# Substitutions in a nanobody against Cmr5

The target is the bacterial CRISPR type III-B/RAMP module-associated protein Cmr5.

Target sequence: MRTLDQIRAEFAWKRISEHAATLLAEAQRQDEKKAEKQAAKEFEKYAKLAKGVPALVMSNGLLQTLAFLEAKGQKNPEHARLLEDIRSWLVGRDALVLPAQTHNFQQAMTALVGMDTLSYQRATEETQAILRWIRQLADTL

Starting nanobody, numbered sequentially along the chain: QVQLVESGGGLVQAGGSLRLSCAASGFTYPILIEAWYRQAPGKEREWVAAINRIKVTTKYADSVKGRFTISRDNAKNTVYLQMNSLKPEDTAVYYCYVQDVGQYWGQGTQVTVSA

Backbone model:
Amino acid sequence: MRTLDQIRAEFAWKRISEHAATLLAEAQRQDEKKAEKQAAKEFEKYAKLAKGVPALVMSNGLLQTLAFLEAKGQKNPEHARLLEDIRSWLVGRDALVLPAQTHNFQQAMTALVGMDTLSYQRATEETQAILRWIRQLADTL
Amino acid sequence: QVQLVESGGGLVQAGGSLRLSCAASGFTYPILIEAWYRQAPGKEREWVAAINRIKVTTKYADSVKGRFTISRDNAKNTVYLQMNSLKPEDTAVYYCYVQDVGQYWGQGTQVTVSA
Repeated sequence: MRTLDQIRAEFAWKRISEHAATLLAEAQRQDEKKAEKQAAKEFEKYAKLAKGVPALVMSNGLLQTLAFLEAKGQKNPEHARLLEDIRSWLVGRDALVLPAQTHNFQQAMTALVGMDTLSYQRATEETQAILRWIRQLADTL
Repeated sequence: QVQLVESGGGLVQAGGSLRLSCAASGFTYPILIEAWYRQAPGKEREWVAAINRIKVTTKYADSVKGRFTISRDNAKNTVYLQMNSLKPEDTAVYYCYVQDVGQYWGQGTQVTVSA
């Protein structure tokens, strides 16, 4: 049996690796010669965002942070991806924070807004826990 | 199915050169990291060199800097380790390591450097 923190690390590693690989594949389809530099540039945006979001959760709270990521994600793919990574973790059976059928931002917000204080605090703590791994592993990939 | 095919090992005299190859196939996503490791008898497996394609870096262990060069051929999806100025201390089984979302090891190829 693995600890929850080991499972968090595995999840973060997989999501980050899939993101980097997808960026490289997309860049290769556009320009093979410049693909690595272009993918690295896009991945760096995700990594830099991940470094700052834990502090944003601490200062502005979970709901406002998720809304910020959704709004920015309309024009900034790295914001949309990070929001998807957070939501995917919180919906998973290991975190037990959001209902299994939470498929999008609107459903996630509805669930979070409806939580009692203890459940909302747990959601915030679990978000910080997964963000610690995402931040660290995106930086060290 | 993912496959790594290593080649290029053998016996060489000190001061000589060898070029190791690791041809990769069967990957769904682009390879992100490629590396060479080695393991001498009775010792732990040690890292030798790596390419990180998302950070756009190449790195070498201190013991091989200036003598070994890692490179890749994108068209063949093959990584190379050019080993020059070989020393008896370089004698080991050399392993290819490749990472996309998963992690994969080659079977190893023997390099023996005689005095």

All structures and effects described here come from computation, not measurement.

## Step 1: P30R, L32T and D100A

Together these substitutions are predicted to weaken binding greatly. In the parent, the best design so far, CDR1 residue P30 rests against target A21, L24 and A25, and L32 against target S17, A20 and A21. D100 in CDR3 only grazes target S17. The variant cannot be placed reliably. Charged and polar groups may suit this largely nonpolar helical surface poorly, but no single substitution can be blamed.

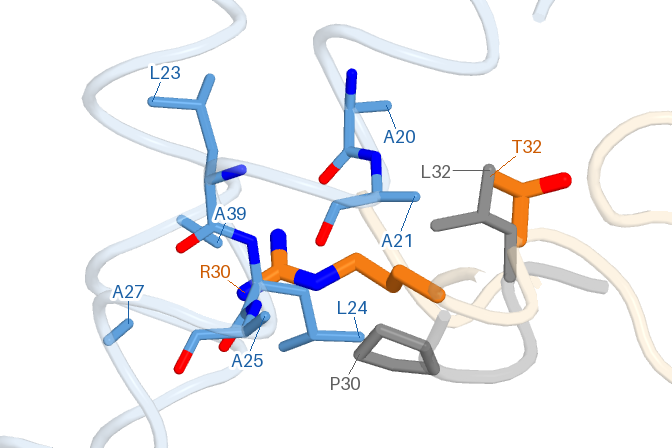
P30R and L32T laid onto the parent's pose near target A21, L24 and A25, with old side chains gray, new ones orange and target residues blue. Only one of the repeated predictions is pictured each time, with dashes for its possible hydrogen bonds; the text counts only contacts that most of the models share.

## Step 2: L32P

Predicted binding is much weaker with L32P, and the pose becomes uncertain. Proline lacks leucine's reach toward target S17, A20 and A21, and it also constrains the backbone. Either effect could disturb the fit of CDR1.

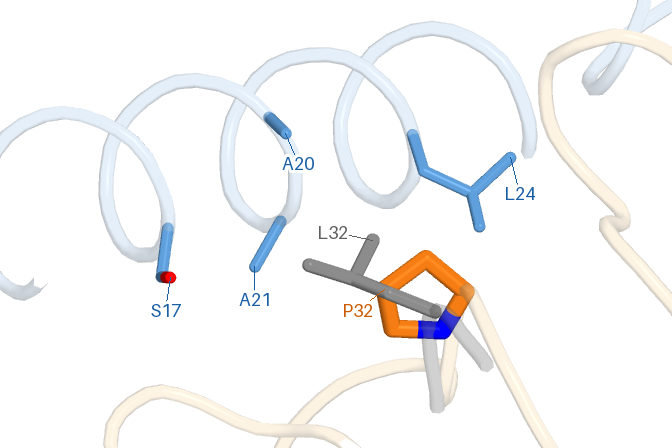
L32P laid onto the parent's pose beside target S17, A20, A21 and L24.

## Step 3: R53F

The modelled interaction gets far weaker with R53F. In CDR2, the parent's arginine lies against target L24 and E36 and forms a salt bridge with E36. Phenylalanine cannot pair with a carboxylate, and no dependable pose emerges, which suggests that the charge pair matters.

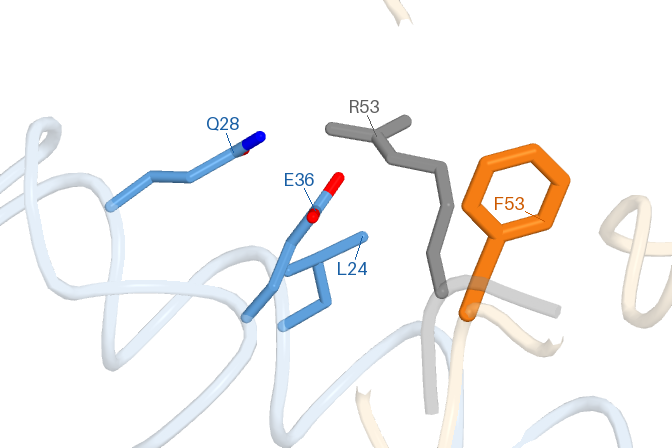
R53F with target L24, Q28 and E36.

## Step 4: V56L

V56L is predicted to strengthen binding. Valine at this CDR2 position contacts target E36, while the longer leucine also reaches target A40. The added nonpolar contact probably explains the gain, even though binder R53 loses touch with target L24. This variant becomes the parent.

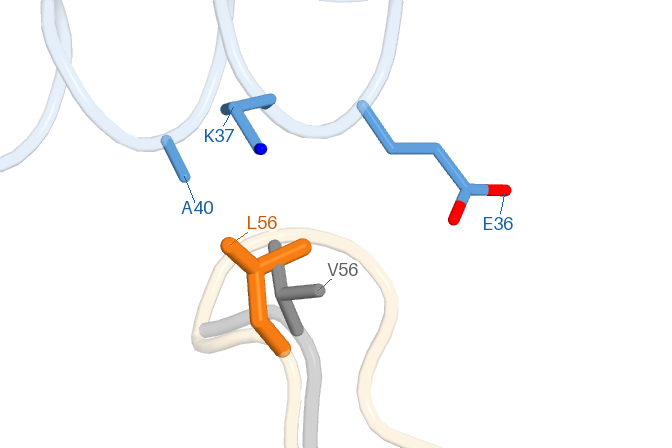
V56L with target E36, K37 and A40.

## Step 5: L56R

With L56R, predicted binding is weaker. Arginine keeps the contact with target A40 but trades E36 for K37, and binder I54 loses target A39. An acidic neighbor does not guarantee a salt bridge: here the arginine lies beside a lysine, where like charges may repel. The parent keeps L56.

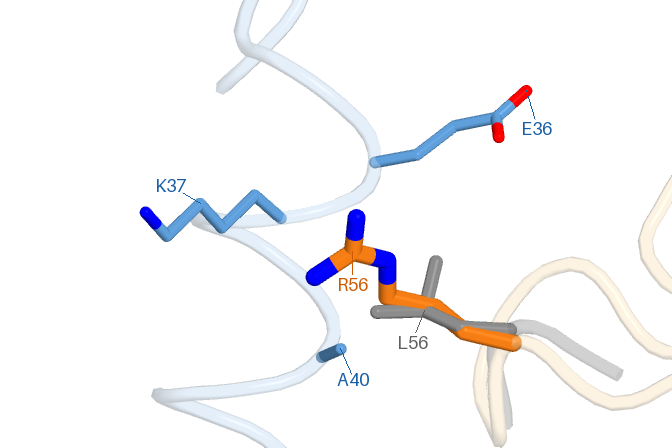
L56R with target E36, K37 and A40.

## Step 6: I54Y, L56K and V101A

This combination is predicted to be very harmful. The parent's I54, in CDR2, sits among target A20, A39, A40, F43 and L141. L56 meets target E36 and A40, and V101 in CDR3 meets target S17 and E18. No reliable pose is found for the variant. Tyrosine may crowd the hydrophobic site, lysine brings back a positive charge at 56, and alanine offers less surface, but these effects cannot be separated.

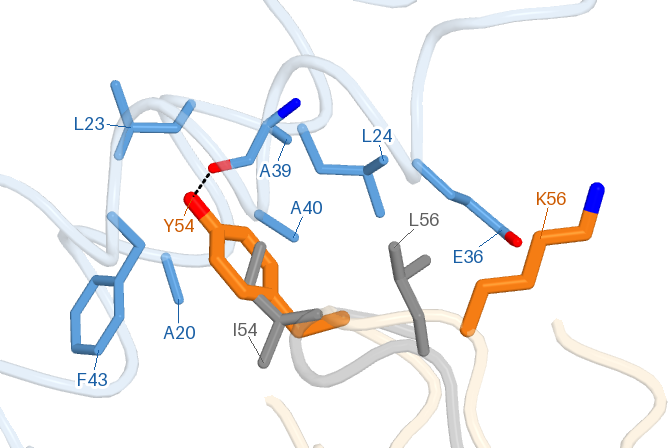
I54Y and L56K near target A20, E36, A39, A40 and F43.

## Step 7: I54L

The modelled interaction gets much weaker with I54L. Leucine retains target A20, A39, F43 and L141 but loses A40. Elsewhere, binder L32 loses target S17, while K55 gains a hydrogen bond to the backbone of target L141. These modest shifts hardly account for so large a drop, though the site may prefer isoleucine's branching close to the backbone.

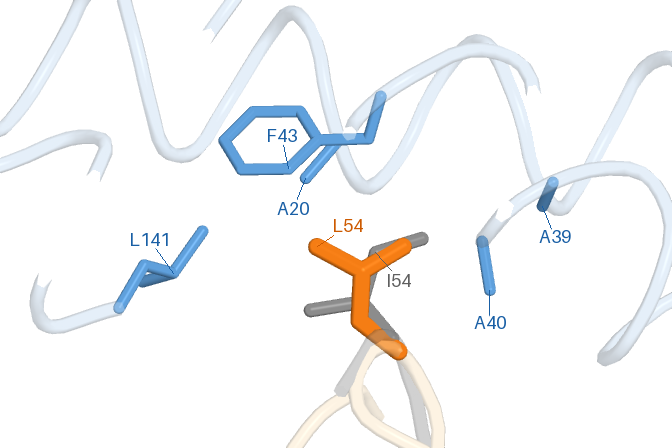
I54L with target A20, A39, A40, F43 and L141.

## Step 8: Y29H, L32V and L56G

Predicted binding falls sharply with these substitutions. In the parent, Y29 of CDR1 touches target A21, L32 covers target S17, A20 and A21, and L56 reaches target E36 and A40. Every replacement is smaller, and the variant has no trustworthy pose. Lost packing in both loops is a plausible cause, with each position's share unknown.

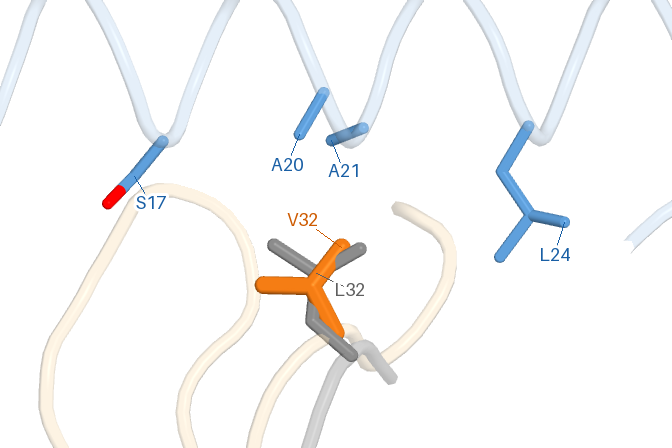
L32V with target S17, A20, A21 and L24.

## Step 9: N52F

N52F is predicted to weaken binding severely. The CDR2 asparagine hydrogen-bonds to the backbone of target L141, whereas the phenyl ring cannot and only brushes target T140 and L141. Binder Y29 loses target A21, and R53 loses its packing against target E36. New contacts form from binder L32, I54 and Q99 to target L141, L24 and W13, respectively, but apparently do not compensate.

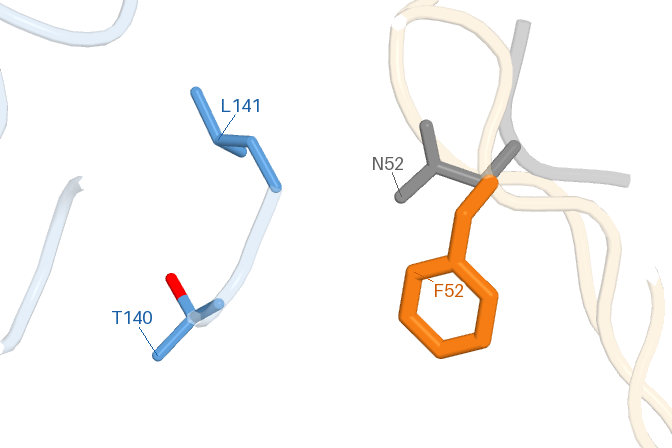
N52F with target T140 and L141.

## Step 10: L32I, R53Y and K55R

The modelled interaction is far weaker for this set, and the pose is unresolved. L32I reshapes the side chain facing target S17, A20 and A21. R53Y removes the charge that pairs with target E36. K55R replaces a CDR2 lysine that touches target L141 and hydrogen-bonds to the backbone of target A138 and D139. Step 3 makes the lost charge a suspect, but the other substitutions may contribute.

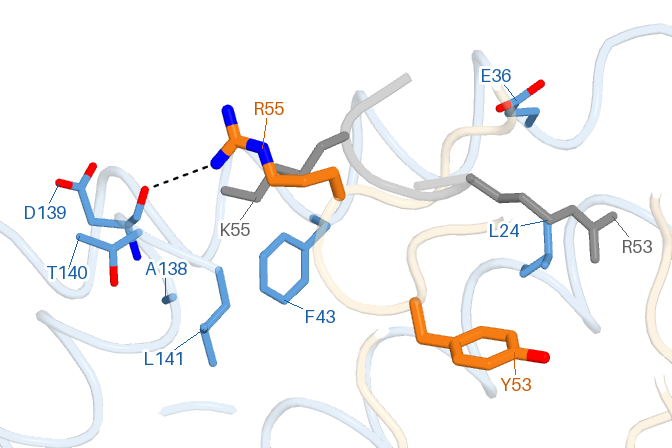
K55R and R53Y near target E36, A138, D139 and L141.

## Step 11: I31L, I54L and D100T

Together these substitutions are predicted to be helpful. At 31 in CDR1, leucine grazes target L24 just as isoleucine does. T100 lightly touches target A21 as well as S17, which the aspartate already brushes. L54 keeps target A20 and A39 but loses A40, F43 and L141, and binder L32 loses target S17.

The contacts do not explain the gain. Since I54L alone is unfavorable in step 7, the benefit probably comes from I31L, D100T or both. All three pass into the new parent.

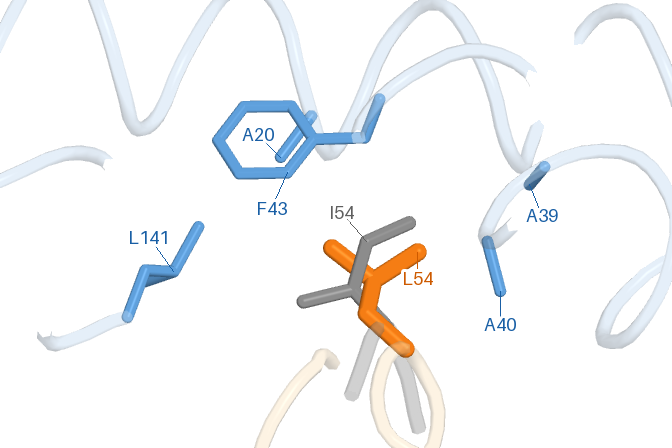
I54L with target A20, A39, A40, F43 and L141.

## Step 12: Q99E

Predicted binding is much weaker after Q99E. In this parent, CDR3 residue Q99 lies against target W13, but glutamate makes only glancing contact. The side chains are similar in size, so the likely problem is the charge, which is costly to shield from water beside a tryptophan ring.

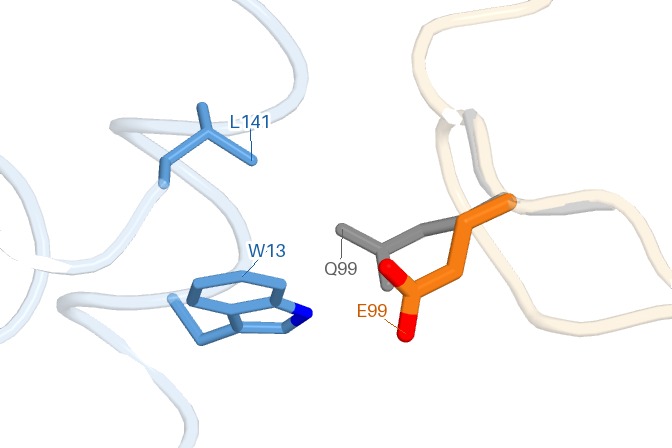
Q99E with target W13 and L141.

## Step 13: P30M, K55Q and Q99K

These substitutions are predicted to do great harm to binding. The parent's P30 fits against target A21, L24 and A25, K55 hydrogen-bonds to the backbone of target D139 and L141, and Q99 meets target W13. The variant's position is uncertain. It loses proline's rigidity and the charge at 55 while gaining a charge at 99, and any of these could matter.

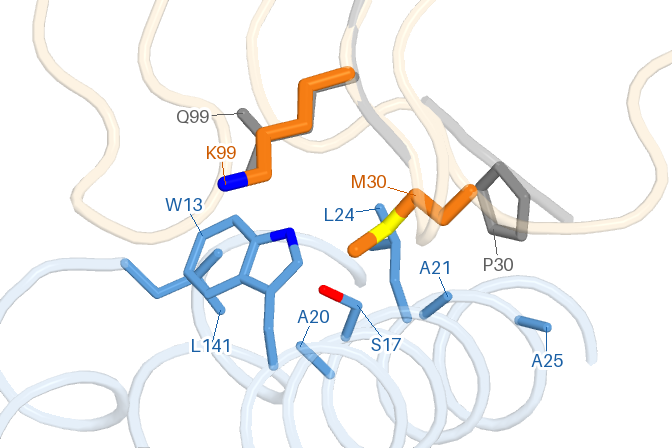
P30M and Q99K laid onto the parent's pose near target W13, A21, L24 and A25.

## Step 14: L54I

The modelled interaction gets stronger with L54I. Leucine contacts target A20 and A39, and isoleucine recovers F43 and L141 as well. Binder K55 gains contact with target F43 and a hydrogen bond to the backbone of target A138, although L56 loses target K37.

Isoleucine thus outperforms leucine in both backgrounds, probably because its shape fits this hydrophobic site better. The variant becomes the parent, retaining L31, L56 and T100.

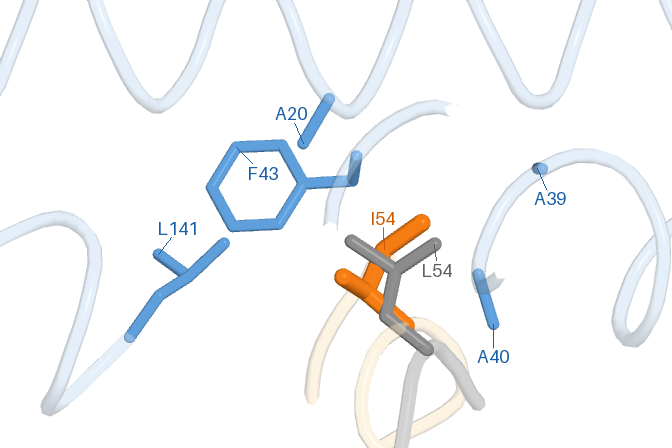
L54I with target A20, A39, A40, F43 and L141.

## Step 15: R53V, I54V and K55Y

Predicted binding drops steeply with this trio, and no convincing pose results. R53V removes the salt bridge to target E36, and I54V shortens the side chain among target A20, A39, F43 and L141. K55Y replaces a lysine that contacts target F43 and bonds to the backbone of target A138 and D139. With neighboring CDR2 contacts all altered at once, the loss cannot be assigned to one.

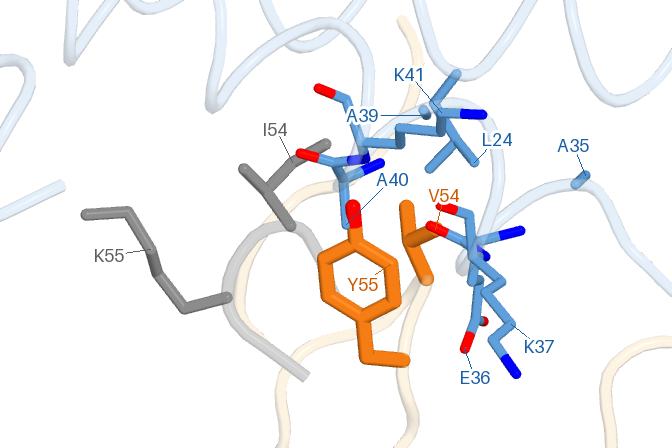
K55Y and I54V laid onto the parent's pose near target E36, A39 and A40.

## Step 16: N52F

On the current parent, N52F is predicted to be very harmful. As in step 9, a hydrogen bond to the backbone of target L141 gives way to faint contact with T140 and L141. Binder R53, I54 and K55 lose packing against target E36, A39 and F43, respectively. Binder L32 and K55 now touch target L141, and L56 touches target K37. The repeated loss suggests that asparagine helps hold CDR2 in position.

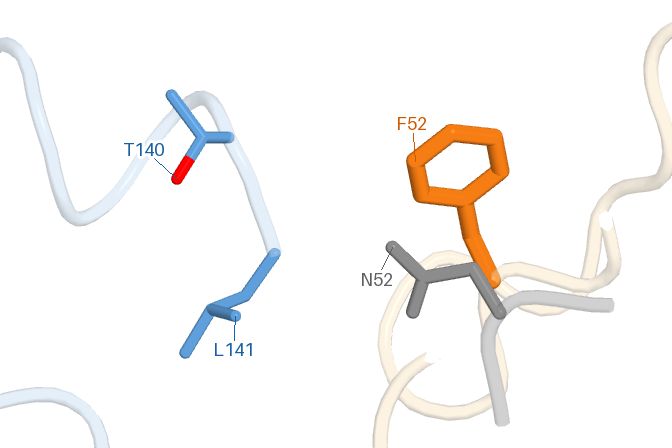
N52F with target T140 and L141.

## What the predictions favor

The best design comes from step 14 and differs from the start by I31L, V56L and D100T. Its predicted binding is much stronger than the starting nanobody's, and its interface is modelled with confidence.

Final sequence: QVQLVESGGGLVQAGGSLRLSCAASGFTYPLLIEAWYRQAPGKEREWVAAINRIKLTTKYADSVKGRFTISRDNAKNTVYLQMNSLKPEDTAVYYCYVQTVGQYWGQGTQVTVSA

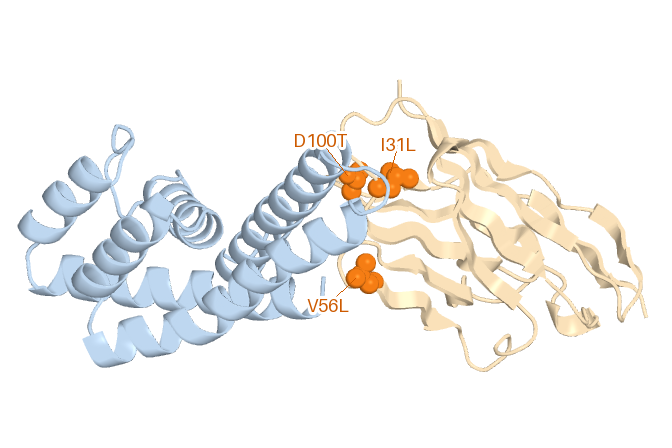
The final complex, with the target pale blue, the binder pale orange and the side chains that differ from the start as orange spheres.

In CDR2, the predictions favor asparagine at 52 for the backbone of target L141, arginine at 53 for target E36, isoleucine at 54 for the hydrophobic site around target F43, and leucine at 56 to reach target A40. Lysine at 55 bonds to the backbone of target A138 and D139, though it is never changed alone.

In CDR1, Y29, P30 and L32 supply nonpolar surface against the target helix around A21. In CDR3, neutral Q99 meets target W13, and V101 meets target E18. L31 and T100 are favored as a pair, with their separate roles unresolved.

The single substitutions that the predictions disfavor are proline at 32, phenylalanine at 52 or 53, leucine at 54, arginine at 56 and glutamate at 99. Overall, they favor keeping CDR2's hydrogen bonds and salt bridge while fitting uncharged side chains closely to the target's nonpolar patches.